# Side-chain substitutions in a minibinder against a Micromonospora oxidoreductase

The surface covered by this 65-residue minibinder consisted of largely hydrophobic β-strands and flanking helices, with many arginines around the rim. It belonged to an SDR family NAD(P)-dependent oxidoreductase from Micromonospora, and the sequence used may be one domain of that protein. All the complexes described here were computer models, so every binding outcome is a prediction rather than a measurement.

Target sequence: MGGNRGLGLELVRRLAELDMRVVLTCRVAEDGRAAIERLGGLADRVAVRQVDVSDADSVAWLVTWVNRRLGRCDVLVNNADALFGDDAAAASVDLELVRRTLETNLFGPWRLVQGVLPLMRAAGYGRIVNVSSGSAADPRAAWASRVSMSAVNALTRVFADELAGDGILVNACCPEAGADQAGSSGPLDASTSADTAVWLATLPDDGPTGRLWRGRSPIDS

Starting binder: VIVDDDSEPPPGYERISEEEAKALLAQGYDSRFVSLFVIRDDDDDPAIRAAFKSAADDIYWYRRR

Structure prediction before any mutation:
């Protein structure tokens, strides 16, 4: 799925252009340094921190840093999408591979939400945006991501229900390439795909919650 | 592998070089940008500005012993 390489940077750029401060997290520090170089003058509003979301200790230390050094978190955007190279059918796949996919795509975001909730509750404000992977160009490779992202969509609804009344809105978005033509699918347009995520991140207090979105349209999940 | 801006190792961890941390992380999943933590419209808060400036300056790498 490589879609989050362009989408993540586009999100950072747009949020920084709105005068927000953004901590960009990445698994490999070199990717964060490369992203900073591409941001130019906006880099002053962006910090890079390393995290391995599949490692509970790594997440706990990142959350500790956010609590100690920032003391607030208004928006959390979860954009992890791990794809493993095993194309085996679901009927025969090594479940240890599936477990590792879930650690990244499901439990990582779950840990991060749990980590920021005390800050969001203390502020009476939060926006949680879970970016779903919508790419299905290879149906065999896509099933593991589809399973994990379906779980993320369900978790989105669970958190939205639990956090009702706390001023915290929780939504998911599904960036997708256009409909196929002649057996191809176009690349994800990072600018178009980021529009929905930024909208969800900047919702007013009476905005929607607990839904999966494509553009401005809710879809069943 | 964990990262902290405190130079004292966390309990149960030992300090490692960035090169060693890179080698350990090279074995994992291939996902570039995984989350964003965002603070809206509080420009000019000197504590927040200082935290963002210092986030890259004092980074220490640790591994579980």

Binder residues 34 to 39 formed a central strand, hydrogen-bonded to target R21, V23 and T25 on one side and to the stretch from target D74 to A80 on the other. Each variant was made from the template, meaning the best design up to that point.

## The N-terminal edge and the central strand

The first variant changed V to K at position 3, and the predicted effect was negative. The valine had rested against target Q50. The lysine kept that contact and reached target A29, but it also came close to target R33, which lost its salt bridge to binder E18. Charge repulsion may have contributed.

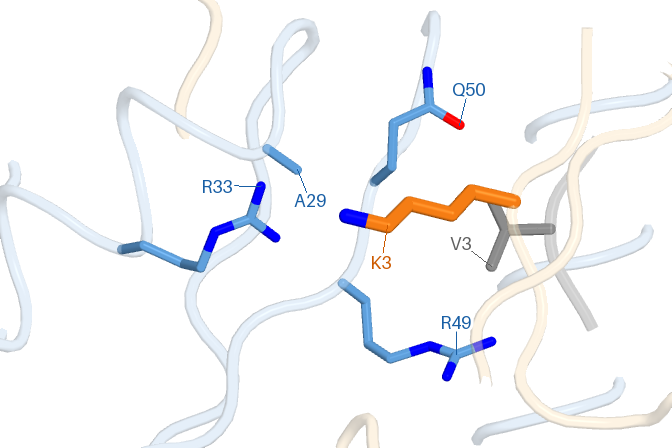
V to K at position 3 near target A29, R33, R49 and Q50, with the old side chain gray, the new one orange and target residues blue. Dashes in these pictures mark polar contacts in a single prediction; the text counts only contacts that most of the models share.

Combining V to M at position 1, F to P at position 37 and A to S at position 56 was predicted to destabilize the complex severely. No reliable placement of the binder emerged. Of the three original residues, only F37 had extensive contacts, lying among target V23, L62, V66, L76 and their neighbours. Proline lacks both the aromatic ring and a backbone NH, making that substitution the likeliest cause.

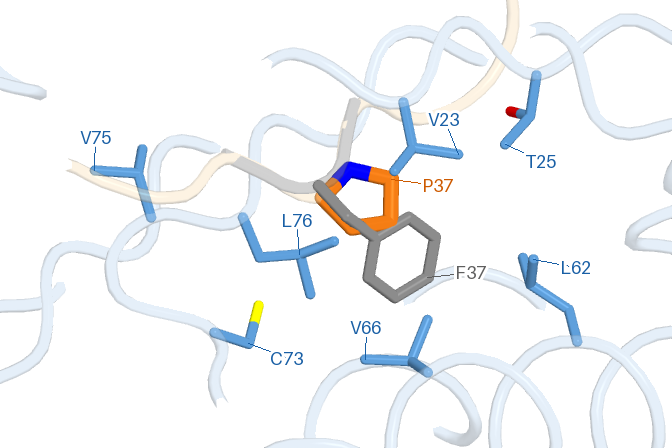
F to P at position 37, with target V23, L62, V66 and L76.

The modelled interaction was essentially unchanged by D to P at position 30, R to V at position 32 and A to S at position 56. Binder R32 gave up a salt bridge to target D31 but also an unfavorable approach to target R5, and these effects may have cancelled. Position 30 had no stable contact in either form, and the new serine only grazed target V48. The template was kept.

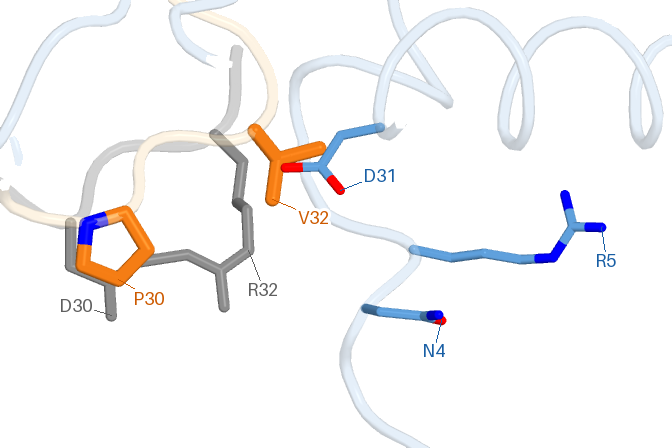
R to V at position 32 and D to P at position 30, beside target N4, R5 and D31.

L to M at position 36, I to E at position 39 and D to E at position 43 together gave a poorer predicted binder. The methionine reached target G8 but lost the leucine's contacts with target V22 and L24. Glutamate at 39 no longer touched target L70, and the longer acid at 43 lost the salt bridge to target R45. Both strand positions kept their backbone hydrogen bonds, which suggests that the cost lay in side-chain fit.

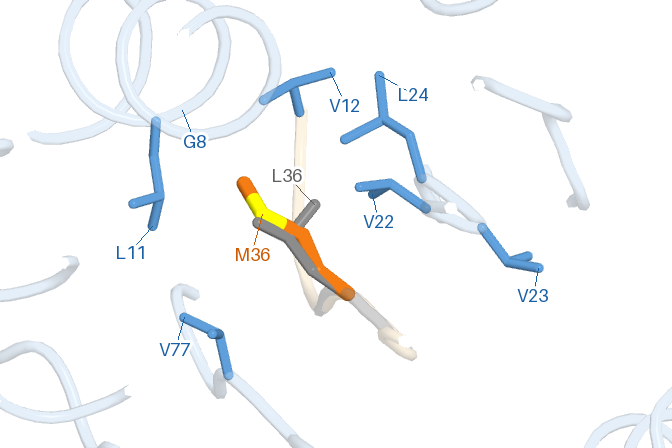
L to M at position 36 among target G8, L11, V12, V22, L24 and V77.

## The second helix and the entry to the central strand

F to S at position 52 was disfavored by the calculation. From the binder's second helix, the phenylalanine had covered target R21 to V23, R45 to A47 and L70. The serine variant could not be positioned with confidence, so its contacts were unknown, but such a small polar group would probably leave much of that patch bare.

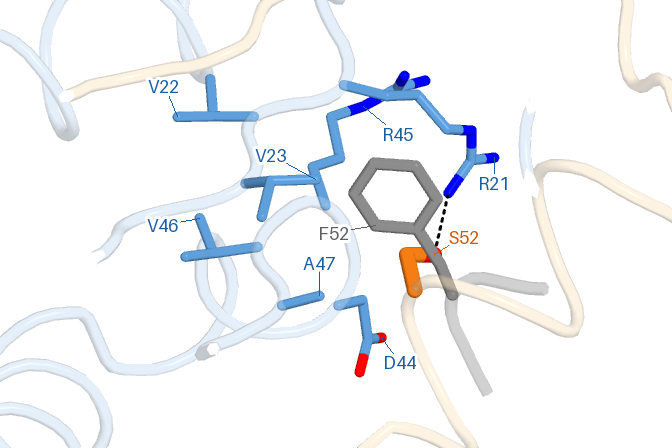
F to S at position 52, facing target R21 to V23 and D44 to A47.

With F to Y at position 33, the predicted effect was neutral, and the template stayed. The phenylalanine had touched target G8, L24, C26 and nearby residues, whereas the tyrosine lay against target N79 and A80. That such different contacts did about equally well suggests the original ring placement was not essential.

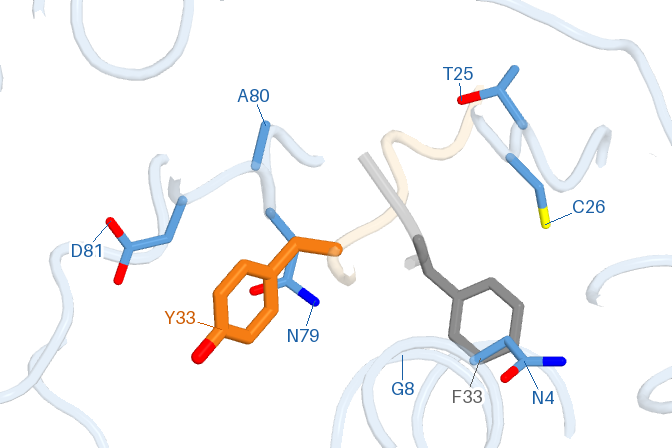
F to Y at position 33, with target G8, C26, N79 and A80.

The next variant carried F to I at position 33, S to G at position 35 and W to Y at position 61, and the modelled interaction got stronger. Isoleucine retained contact with target G8, L24 and C26 and added L9, a plausible fit for an aliphatic side chain. Glycine lost the serine's side-chain hydrogen bond to target T25 while preserving the backbone pairing. Tyrosine stayed on target Q50 without the tryptophan's packing against A29. Nearby, binder R32 no longer crowded target R5. No substitution could be credited individually, and all three were carried into the new template.

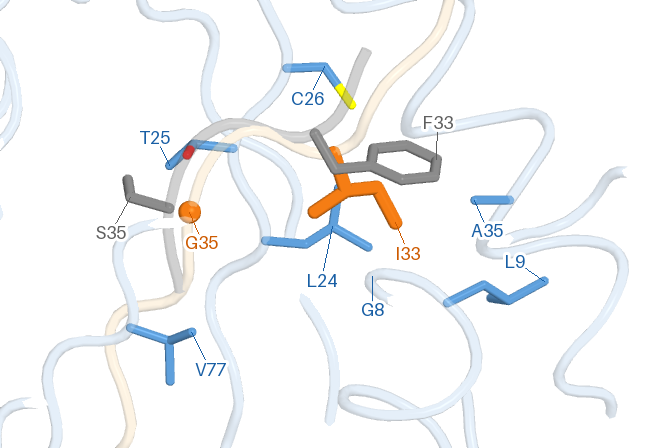
F to I at position 33 and S to G at position 35, near target G8, L9, L24, T25 and C26.

On its own, A to S at position 56 was predicted to stabilize the complex, and it joined the template. The alanine had made no lasting contact. The serine hydroxyl hydrogen-bonded to the backbone of target V48, and its own backbone bonded to target R33, probably anchoring this end of the helix. These bonds had been absent in the earlier neutral variant containing this serine, so the benefit may depend on the surrounding sequence.

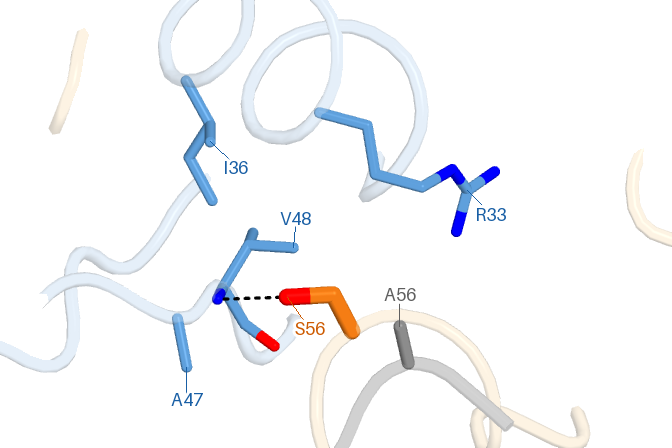
A to S at position 56, beside target R33, I36, A47 and V48.

A much poorer predicted binder came from V to K at position 3, D to P at position 30 and A to F at position 55. The lysine lost the valine's contact with target Q50, while position 30 remained marginal. The phenylalanine added contacts with target A47, R69 and L70 but lost the alanine's backbone hydrogen bond to R49. Binder I2, D4 and D5 also lost contacts as D6 gained some, suggesting a shifted N-terminus. The lysine had already been disfavored alone, so the larger ring was not necessarily responsible.

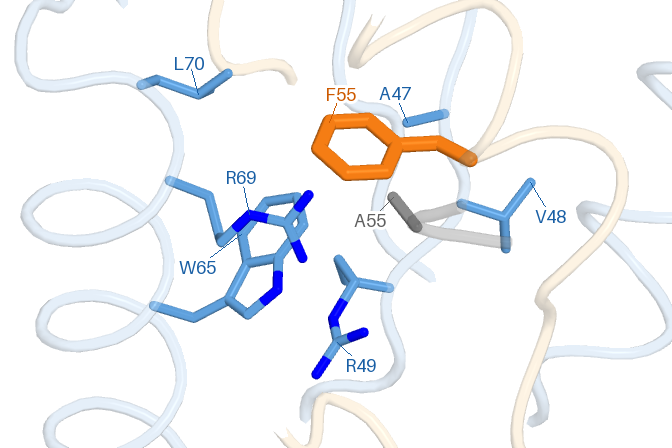
A to F at position 55, with target A47, R49, W65, R69 and L70.

## The hydrophobic surfaces beside the target's sheet

F to P at position 37, now made alone, was strongly disfavored by the calculation. A backbone hydrogen bond to target V23 survived, and the proline touched target V23 and L76. The phenylalanine's contacts with target T25, L62, V66, C73 and V116 were gone. This substitution was therefore enough for a large predicted loss, most likely because it emptied a hydrophobic pocket and put a poor strand former into the sheet.

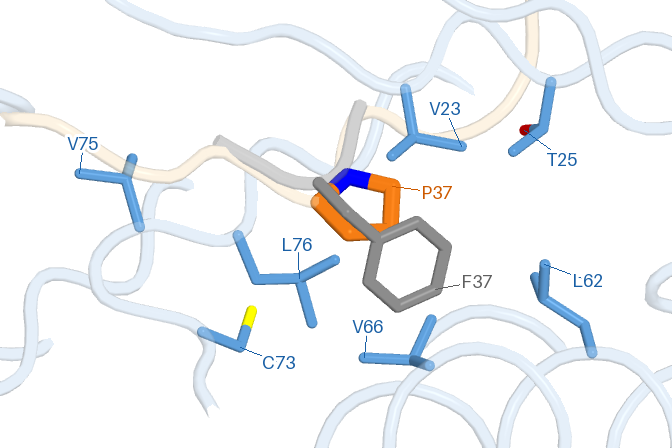
F to P at position 37, surrounded by target V23, T25, L62, V66, C73 and L76.

The modelled interaction got far weaker with R to V at position 32, F to P at position 37 and A to L at position 51. In the template, binder R32 had only brushed the target and A51 had rested on target R69. The variant gave no trustworthy arrangement to compare with these contacts. The proline could account for the result, leaving the effects of the other two substitutions unresolved.

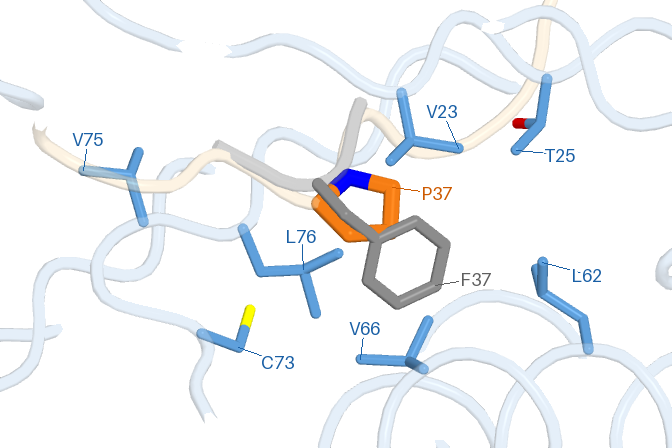
F to P at position 37, shown against target V23, L62, V66, V75 and L76.

For K to L at position 22, S to Y at position 31 and F to I at position 52, the predicted effect was strongly negative. Leucine lost both the lysine's salt bridge to target E30 and its contact with V28. Tyrosine touched target D31, as the serine had. Isoleucine held on to target R21 and R45 to A47 but no longer reached V22, V23 or L70. Together with the earlier serine at 52, this suggested that the patch suits a broad ring, although the lost salt bridge may also have mattered.

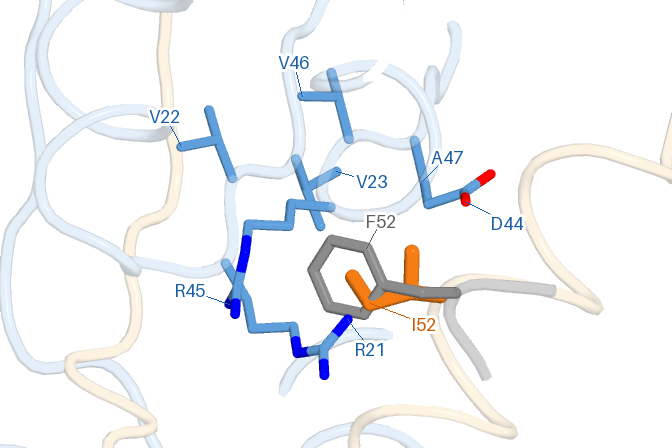
F to I at position 52, over target R21, V22, V23 and R45 to A47.

## The first helix and the neighbouring strands

L to A at position 25, I to F at position 33 and V to K at position 34 were together predicted to destabilize the complex greatly. Alanine still touched target R27 but lost the backbone hydrogen bond to it, along with the contact to target D52. The restored phenylalanine traded target L9 for C26 and lacked the backbone bond to N79. Lysine moved from the valine's site by target T25 and A80 toward V51 and V53, dropping the backbone bond to A80. A charge among those valines was plausibly costly, but its share could not be separated.

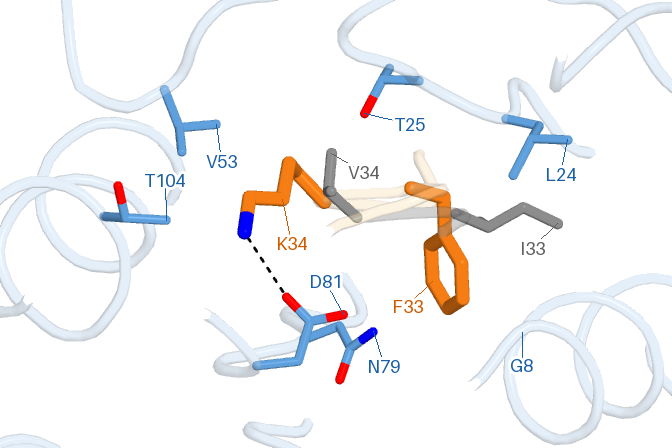
I to F at position 33 and V to K at position 34, with target G8, L24, T25, V53 and N79.

Taken singly, L to A at position 25 made a far poorer predicted binder. Once more the hydrogen bond to target R27 and the contact with target D52 disappeared. Binder I2 and V3 also lost their contacts, while binder Y13 gained some with target D57 and W61. The leucine's bulk may have helped to seat the first helix and, through it, the N-terminal strand.

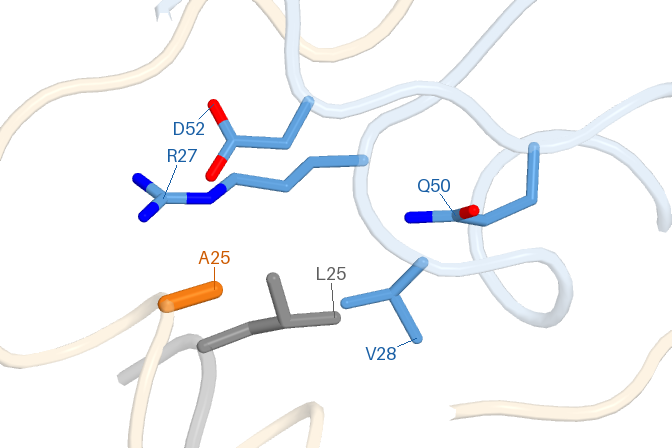
L to A at position 25, near target R27, V28, Q50 and D52.

The calculation heavily disfavored D to M at position 4, E to F at position 18 and L to I at position 36. Replacing the two acids removed their salt bridges to target R68 and R33, respectively. Isoleucine maintained the backbone pairing with target V77 but, like methionine before it, lost target V22 and L24. Poorer charge pairing, the β-branched shape or both could explain the outcome.

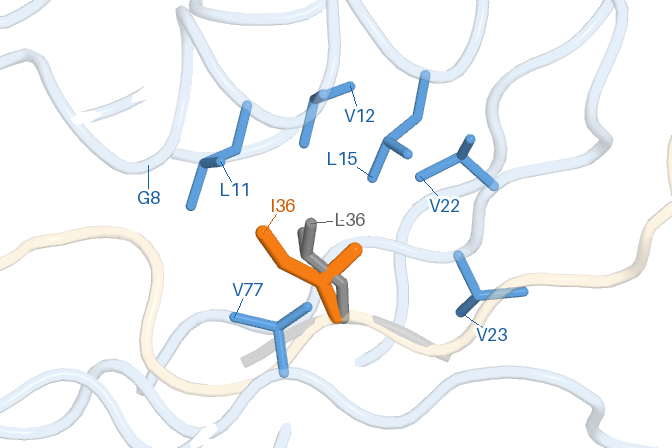
L to I at position 36 among target L11, V12, V22 and V77.

When V to K at position 3 was repeated on the current template, the modelled interaction became much weaker. The lysine left target Q50 and found no stable partner, and binder I2 and D4 lost their packing against target W61. No approach to target R33 appeared this time, so that particular repulsion could not be the general explanation. More likely, lysine was a poor substitute for a strand-favoring valine along this positively charged rim.

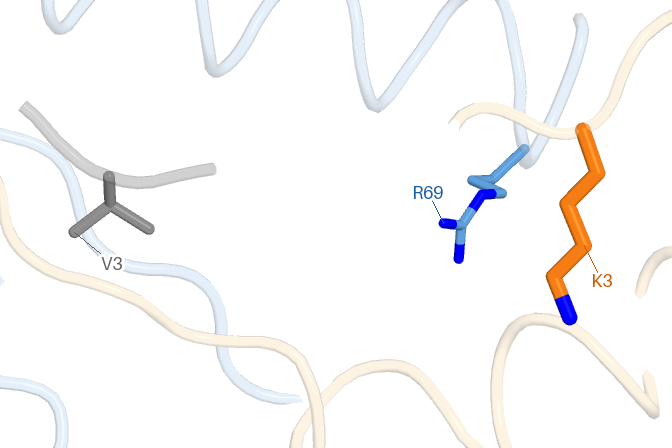
V to K at position 3 with target R69, the old binder superimposed on the new pose.

## What this target wants from a binder

The best design overall carried F to I at position 33, S to G at position 35, A to S at position 56 and W to Y at position 61. It was a far better predicted binder than the start, and its interface was modelled with confidence.

Final binder: VIVDDDSEPPPGYERISEEEAKALLAQGYDSRIVGLFVIRDDDDDPAIRAAFKSASDDIYYYRRR

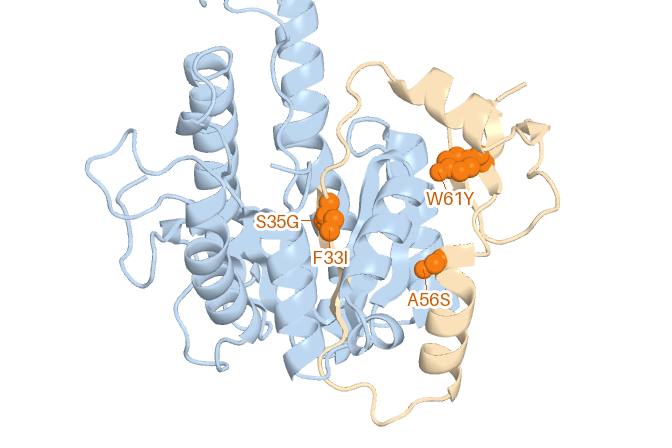
The whole final complex, with the target pale blue, the binder pale orange and side chains that differ from the start as orange spheres.

The predictions favored a central binder strand paired with the target on both sides and supported by well-fitted hydrophobic side chains. Single substitutions supported keeping the aromatic F37 and F52, the bulky aliphatic L25 and the compact V3, and adding a small hydrogen-bond donor, serine, at 56. Evidence from combined substitutions was less certain, but it favored leucine at 36, hydrophobic residues at 34 and 39, and I33, G35 and Y61 as a set. It also pointed to keeping the salt bridges from binder D4, E18 and K22 to target R68, R33 and E30.

Binder loop positions 30, 32 and 33 tolerated some change. The clearest things to avoid, according to the predictions, were proline at 37, lysine at 3, and small side chains at 25 or 52.